# Side-chain replacements in a minibinder against a DUF2690 protein

The target was a DUF2690 domain-containing protein from Herpetosiphon.

Target sequence: MMIQSPVSTYAATCSGTGCNGKDPQASGCASGATTVATAYFTGGYVELRWSATCQTNWARVVSTSGNKYLKAYIVQQNVGELYASNVYGQSTYSPMKYAPTGQIYIQACGFMATQPNTDVGSGNCTGFY

Starting binder sequence: MSLVELMVRAAFRSGFNPAELRKVLEEYAKEHGISVEEAKRRFIEEAEKIIKEGKVSELFKRILKGDSGYLRLLIRKVKEL

A model of the two together, with the target as the first chain:
Amino acid sequence: MMIQSPVSTYAATCSGTGCNGKDPQASGCASGATTVATAYFTGGYVELRWSATCQTNWARVVSTSGNKYLKAYIVQQNVGELYASNVYGQSTYSPMKYAPTGQIYIQACGFMATQPNTDVGSGNCTGFY
Amino acid sequence: MSLVELMVRAAFRSGFNPAELRKVLEEYAKEHGISVEEAKRRFIEEAEKIIKEGKVSELFKRILKGDSGYLRLLIRKVKEL
Repeated sequence: MMIQSPVSTYAATCSGTGCNGKDPQASGCASGATTVATAYFTGGYVELRWSATCQTNWARVVSTSGNKYLKAYIVQQNVGELYASNVYGQSTYSPMKYAPTGQIYIQACGFMATQPNTDVGSGNCTGFY
Repeated sequence: MSLVELMVRAAFRSGFNPAELRKVLEEYAKEHGISVEEAKRRFIEEAEKIIKEGKVSELFKRILKGDSGYLRLLIRKVKEL
């Protein structure tokens, strides 16, 4: 059945700080990821995602109110915004940050608007985890 | 350091923890001989001015990386105190 078998079905193409700024789907880190926290806002929500495989966090924003101009981004405690994704659609997710438990604390933030290139809209952030 | 800078640093430190935000406003109020309500009003007025004048990116270059969406959220959280 298996013609070629990776060592693991959830093996990632990056490790440690080499995952910083990488895409969680393309890297394989998103496989088996969990949601640590969710913050709600009018017409949508933002999730703080966690990959135990990669020990990375990223933000995922979802519109529950149709296609919107979305921003998903993560903030590192006492550093500020690290990575962001801006998309027109119903969901998007940020690049990830290597954030081993107890060492690096990440907050997921989301924003959405009906117009591009505006700060007028809705959004929220999780806490730092 | 300006009140807006103090509040943004508290947000980046605490994730908008109401007790931490309130503590900064209380300390500022005591230092400046004003009420906490006046400190809240000054924060909101100054933050809204920064947004209206398009100076948010200049602010965050001096503090920590952030944007106007984060600042608008902080304004909302302070109003809820």

All structures and binding outcomes here were computed rather than measured, and experiments might disagree.

## Mutant 1: D67Y

The binder bearing D67Y was predicted to hold the target far more weakly than the starting design, which remained the current lead. Asp67, in a binder loop, had formed a salt bridge with target Lys71, despite lying near the like-charged target Glu81. With tyrosine, no reliable binding pose emerged. A bulky, neutral ring cannot make that salt bridge, which probably mattered more than relieving the repulsion.

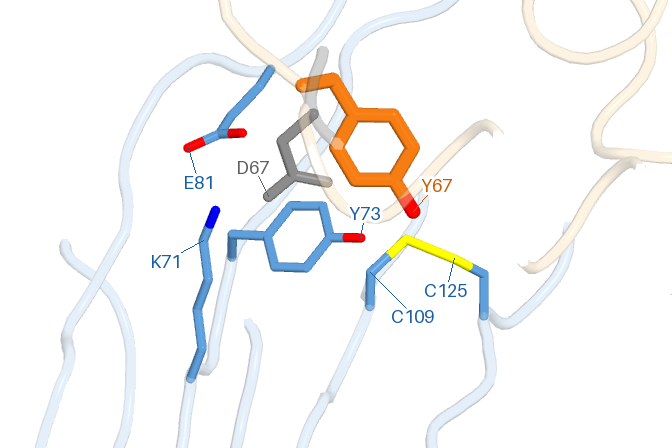
D67Y overlaid on the earlier pose near target Lys71, Tyr73 and Glu81, with the old side chain gray, the new one orange and target residues blue. In every panel, a dashed line is a polar contact in that particular model; the discussion ignores those that don't recur across predictions.

## Mutant 2: F16W and L64R

Predicted affinity following F16W and L64R turned out far lower. The binder's loop residue Phe16 had rested on target Cys125, and its Leu64, in helix 4, on target Asn78 and Val79. The mutant could not be placed with confidence. Tryptophan may have been too large, or charged arginine ill suited to a valine neighbor.

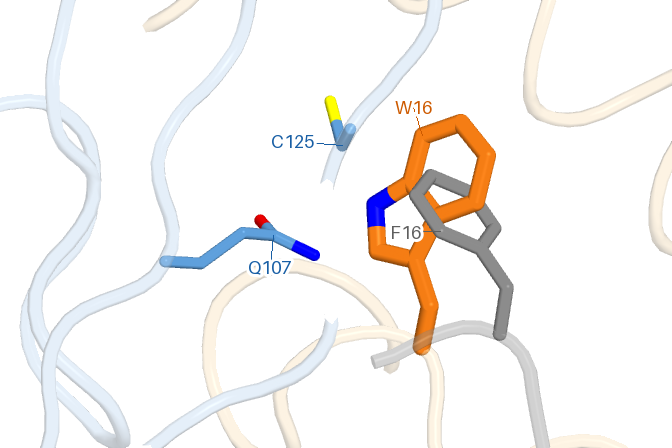
F16W beside target Gln107 and Cys125.

## Mutant 3: F12L and R72K

Together, F12L and R72K seemed to enhance modelled affinity greatly, and this mutant became the current lead. In binder helix 1, Leu12 kept the backbone hydrogen bond to target Asn78 and the packing against Gly80, but gave up Val75. In helix 5, Lys72 still lay against target Asp119, without arginine's hydrogen bond or salt bridge.

Binder Ile63 also gained a backbone hydrogen bond with target Glu81. The smaller leucine may have let the binder settle against that strand, though this pair alone could not assign the credit.

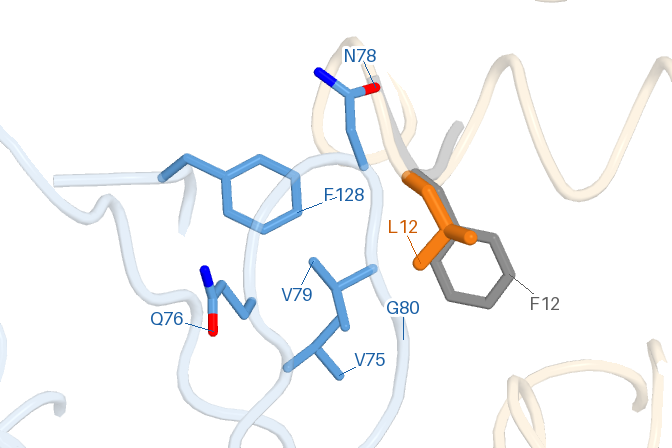
F12L among target Val75, Asn78 and Gly80.

## Mutant 4: L12K and Y70I

With L12K and Y70I, predicted binding deteriorated sharply relative to the current lead. Tyr70, in binder helix 5, had covered target Tyr73, Val75, Gln107, Cys109 and Cys125 and hydrogen-bonded to Gln107. Isoleucine offers neither a broad ring nor a hydroxyl, while Lys12 introduced charge where leucine had met target Gly80. Either could explain why no convincing complex formed.

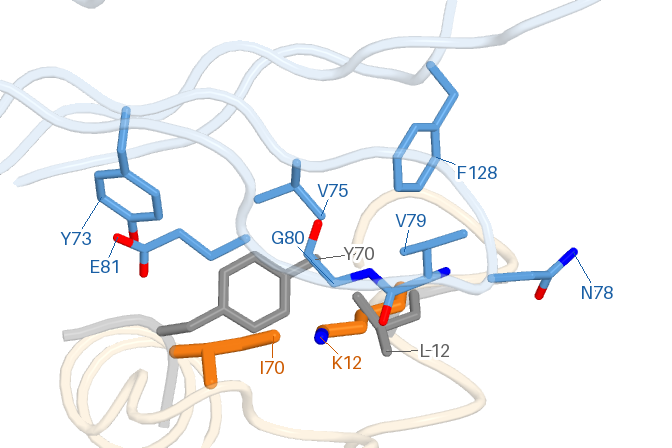
Y70I and L12K overlaid on the earlier pose, near target Tyr73, Val75, Asn78 and Gly80.

## Mutant 5: R13A

In silico, the R13A mutant's affinity declined steeply relative to the current lead. Arg13, in binder helix 1, had hydrogen-bonded to target Gln77 through its backbone. Alanine could make the same bond, so the contacts did not explain the loss of a dependable pose.

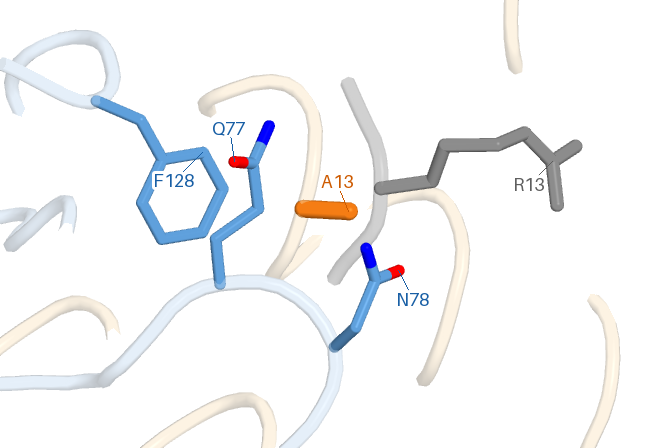
R13A overlaid on the earlier pose, near target Gln77, Asn78 and Phe128.

## Mutant 6: I63M

Binding was computed for I63M, which helped, and the replacement joined the current lead. Met63, in binder helix 4, kept the backbone hydrogen bond with target Glu81, while binder Tyr70 stopped packing against target Gln107. No new contact accounted for the gain. Unbranched methionine generally suits a helix better than isoleucine and may have eased the local backbone.

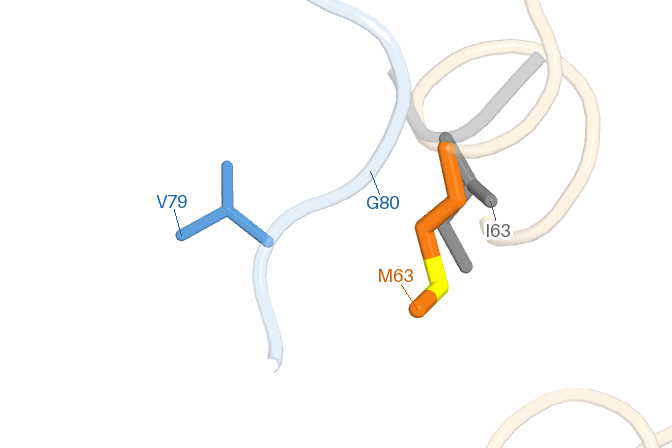
I63M beside target Val79 and Gly80.

## Mutant 7: F16L and K72R

The binder bearing F16L and K72R was predicted to stick far less well than the current lead. Its Leu16 still touched target Cys125. Its Arg72 kept the packing and salt bridge that Lys72 by now made with target Asp119, but lacked lysine's hydrogen bond to that residue's backbone. Losing the aromatic ring may have mattered, although these modest contact changes hardly explained so large a drop.

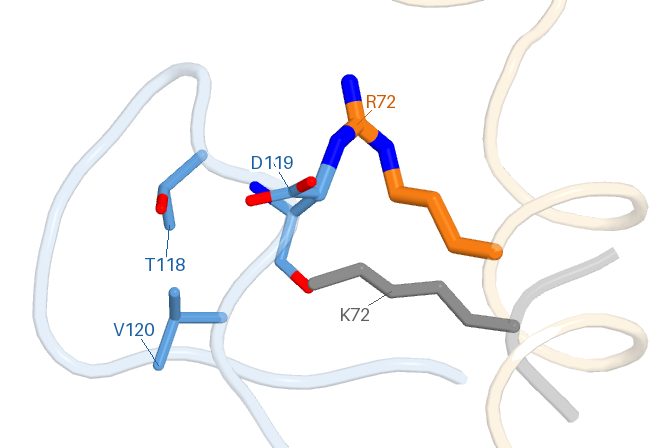
K72R beside target Thr118, Asp119 and Val120.

## Mutant 8: L73F

Computed affinity following L73F came out much lower. Leu73, in binder helix 5, had nestled against target Asn124 and Cys125. Phenylalanine met target Phe128 instead, and the binder shifted, suggesting that the larger ring did not fit the original site in this sequence context.

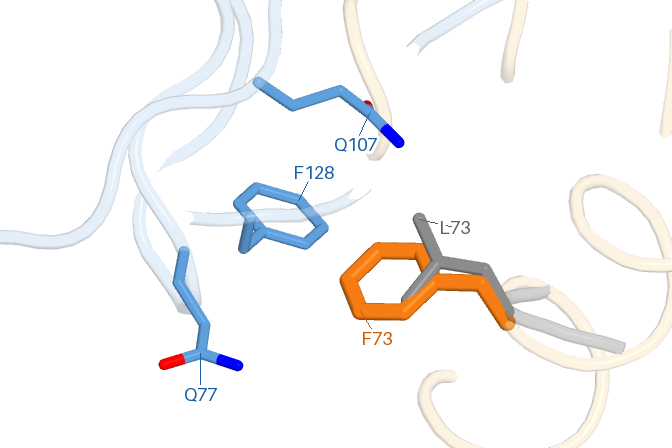
L73F with the old binder overlaid on the new pose, near target Gln77, Gln107 and Phe128.

## Mutant 9: K72R and L73F

Combined, K72R and L73F seemed to enhance predicted affinity, and both entered the current lead. Binder Phe73 now lay across target Gly123, Asn124 and Cys125, while binder Arg72 held the salt bridge to target Asp119. Elsewhere in helix 5, Tyr70 regained its packing against target Gln107, and Arg76 gained a hydrogen bond to target Asn124.

Only K72R separated this mutant from the previous one, so arginine apparently helped the helix seat the larger ring. The value of a replacement can depend on its neighbor.

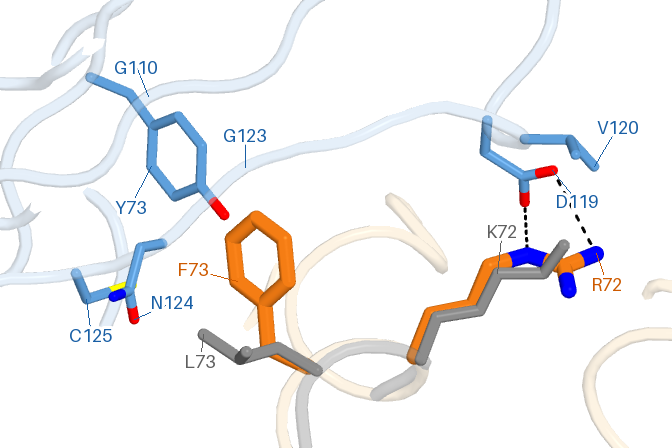
L73F and K72R near target Asp119, Gly123, Asn124 and Cys125.

## Mutant 10: S68D and R76K

For S68D with R76K, modelled binding deteriorated greatly against the current lead. In binder helix 5, Ser68 had hydrogen-bonded to target Asp119, and Arg76 to target Asn124 and the Gly123 backbone. The binder moved, leaving Asp68 without a stable partner and Lys76 just grazing target Gly123. Repulsion between aspartates and lysine's more limited hydrogen bonding were both plausible causes.

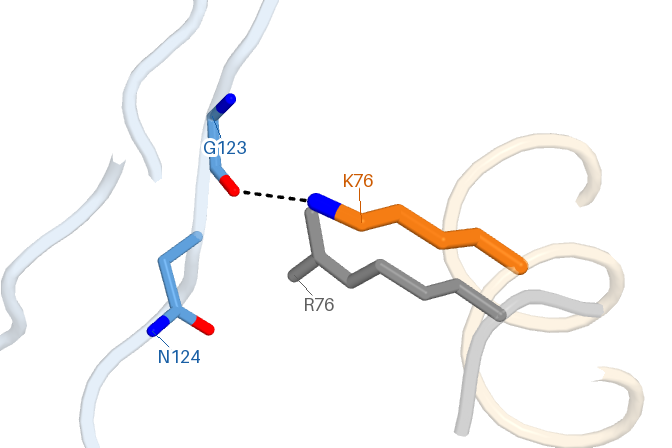
R76K beside target Gly123 and Asn124.

## Mutant 11: L12F

In silico, the L12F mutant's affinity fell far below that of the current lead. The restored phenylalanine reached target Val75 again, but the binder shifted and lost backbone hydrogen bonds from position 12 to target Asn78 and from Met63 to target Glu81. This reversal isolated position 12, suggesting that leucine's smaller size allowed backbone pairing worth more than the extra packing.

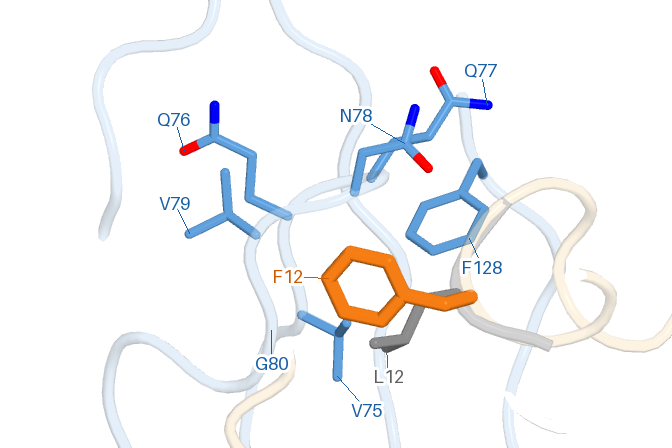
L12F among target Val75, Asn78 and Gly80.

## Mutant 12: A11L

Binding was modelled for A11L, which hurt it severely. Ala11, in binder helix 1, had only brushed target Phe128, and leucine left the binder without a well-defined placement. That slight contact explained little, though there may have been no room for a larger side chain.

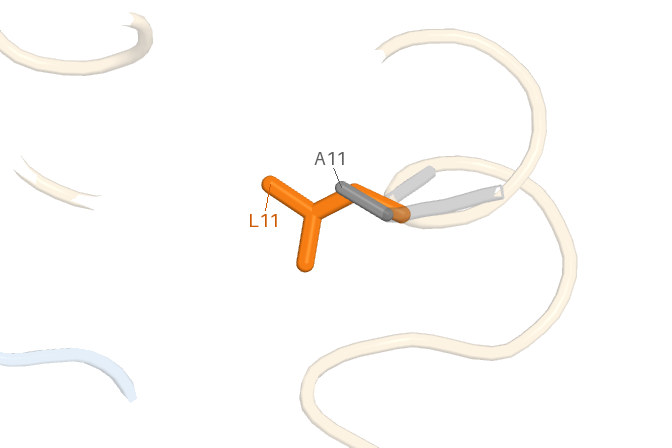
A11L overlaid on the earlier pose, with no target residue close enough to draw.

## Mutant 13: M63N and K65T

The binder bearing M63N and K65T was predicted to bind much more weakly than the current lead. Its Met63 had paired backbones with target Glu81, and its loop residue Lys65 had leaned on the same glutamate. No trustworthy pose remained. Asparagine may have unsettled helix 4, or threonine may have lacked lysine's reach and positive charge.

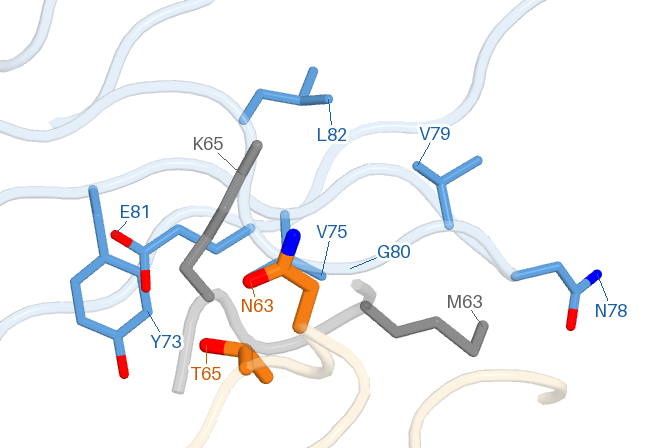
M63N and K65T near target Val79, Gly80, Glu81 and Leu82.

## Mutant 14: M63Q and D67Y

Predicted affinity following M63Q and D67Y turned out far lower. The binder's position became uncertain, although glutamine could in principle have kept the backbone bond to target Glu81. D67Y again removed the charge that paired with target Lys71. Its effect in mutant 1 made it the likelier cause, without clearing M63Q.

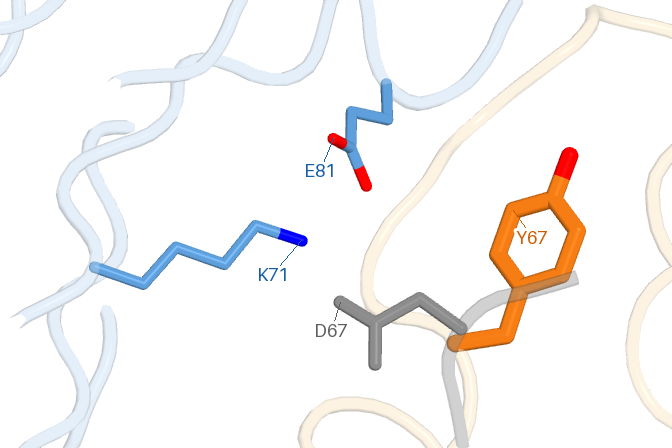
D67Y overlaid on the earlier pose, near target Lys71 and Glu81.

## Mutant 15: I51A and Y70F

I51A with Y70F seemed to diminish computed affinity greatly, and no clear binding mode emerged. Phenylalanine kept the ring of binder Tyr70 but lacked its hydroxyl for bonding to target Gln107. Ile51, in binder helix 3, had scarcely reached target Asp119, yet shortening it could have loosened the binder's fold. The hydroxyl's own importance therefore stayed unresolved.

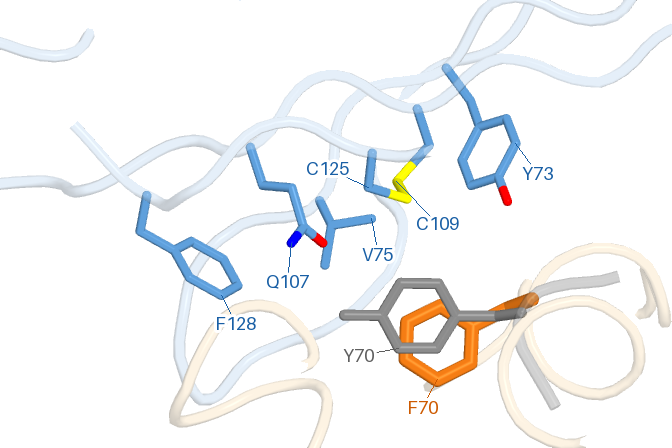
Y70F among target Tyr73, Val75, Gln107, Cys109 and Cys125.

## Mutant 16: L12K and R72Y

With L12K and R72Y, predicted binding deteriorated heavily relative to the current lead, and the complex was poorly defined. Tyrosine could not replace the salt bridge from binder Arg72 to target Asp119, and lysine again displaced the nonpolar leucine beside target Gly80. Neither replacement was tested alone.

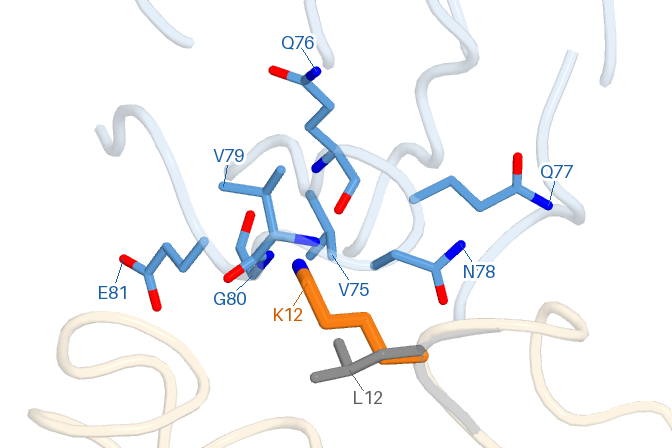
L12K overlaid on the earlier pose, near target Val75, Asn78 and Gly80.

## Mutant 17: R13F and G69K

In silico, affinity with R13F and G69K declined drastically from the current lead, with no credible pose. Gly69, in binder helix 5, had lightly touched target Tyr73 and Asp119, so lysine may have crowded that gap. The loss of binder Arg13 echoed mutant 5, hinting at a role beyond its backbone bond to target Gln77.

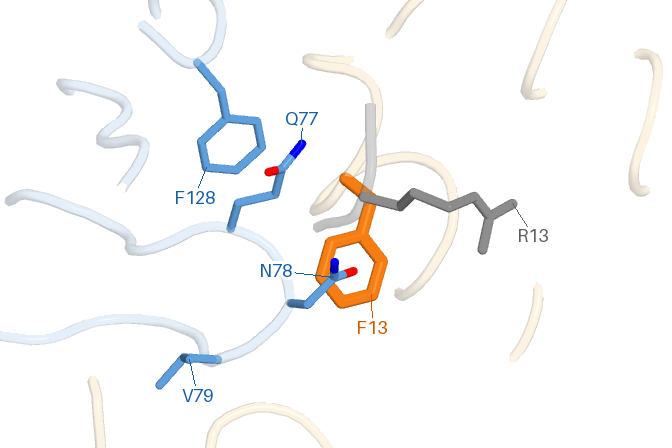
R13F overlaid on the earlier pose, near target Gln77, Asn78 and Phe128.

## The final design and what this target wants

Mutant 9 was the best overall, with predicted binding far better than the start. It carried F12L, I63M and L73F, with position 72 returned to arginine.

Final binder sequence: MSLVELMVRAALRSGFNPAELRKVLEEYAKEHGISVEEAKRRFIEEAEKIIKEGKVSELFKRMLKGDSGYLRFLIRKVKEL

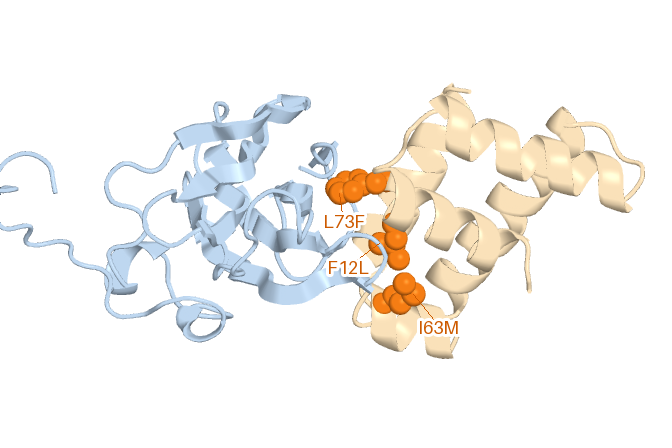
The final complex, with the target pale blue, the binder pale orange and side chains that differ from the start as orange spheres.

The predictions favored backbone hydrogen bonds to target Gln77, Asn78 and Glu81, made by binder Arg13, a moderately sized nonpolar Leu12 and a flexible Met63. Around target Cys125, they favored aromatic binder residues: Phe16, Tyr70 and, when accompanied by Arg72, Phe73. Complementary polar groups completed the interface, with binder Asp67 facing target Lys71, binder Lys65 against target Glu81, binder Ser68 and Arg72 holding target Asp119, and binder Arg76 reaching target Gly123 and Asn124.

Single replacements in the binder argued against added bulk at 11 or 12, trimming Arg13, exchanging Asp67 for tyrosine, and placing Phe73 beside Lys72. Less conclusively, paired replacements disfavored lysine at 12 or 69, an amide at 63, an acid at 68, and changes to Phe16 or Tyr70.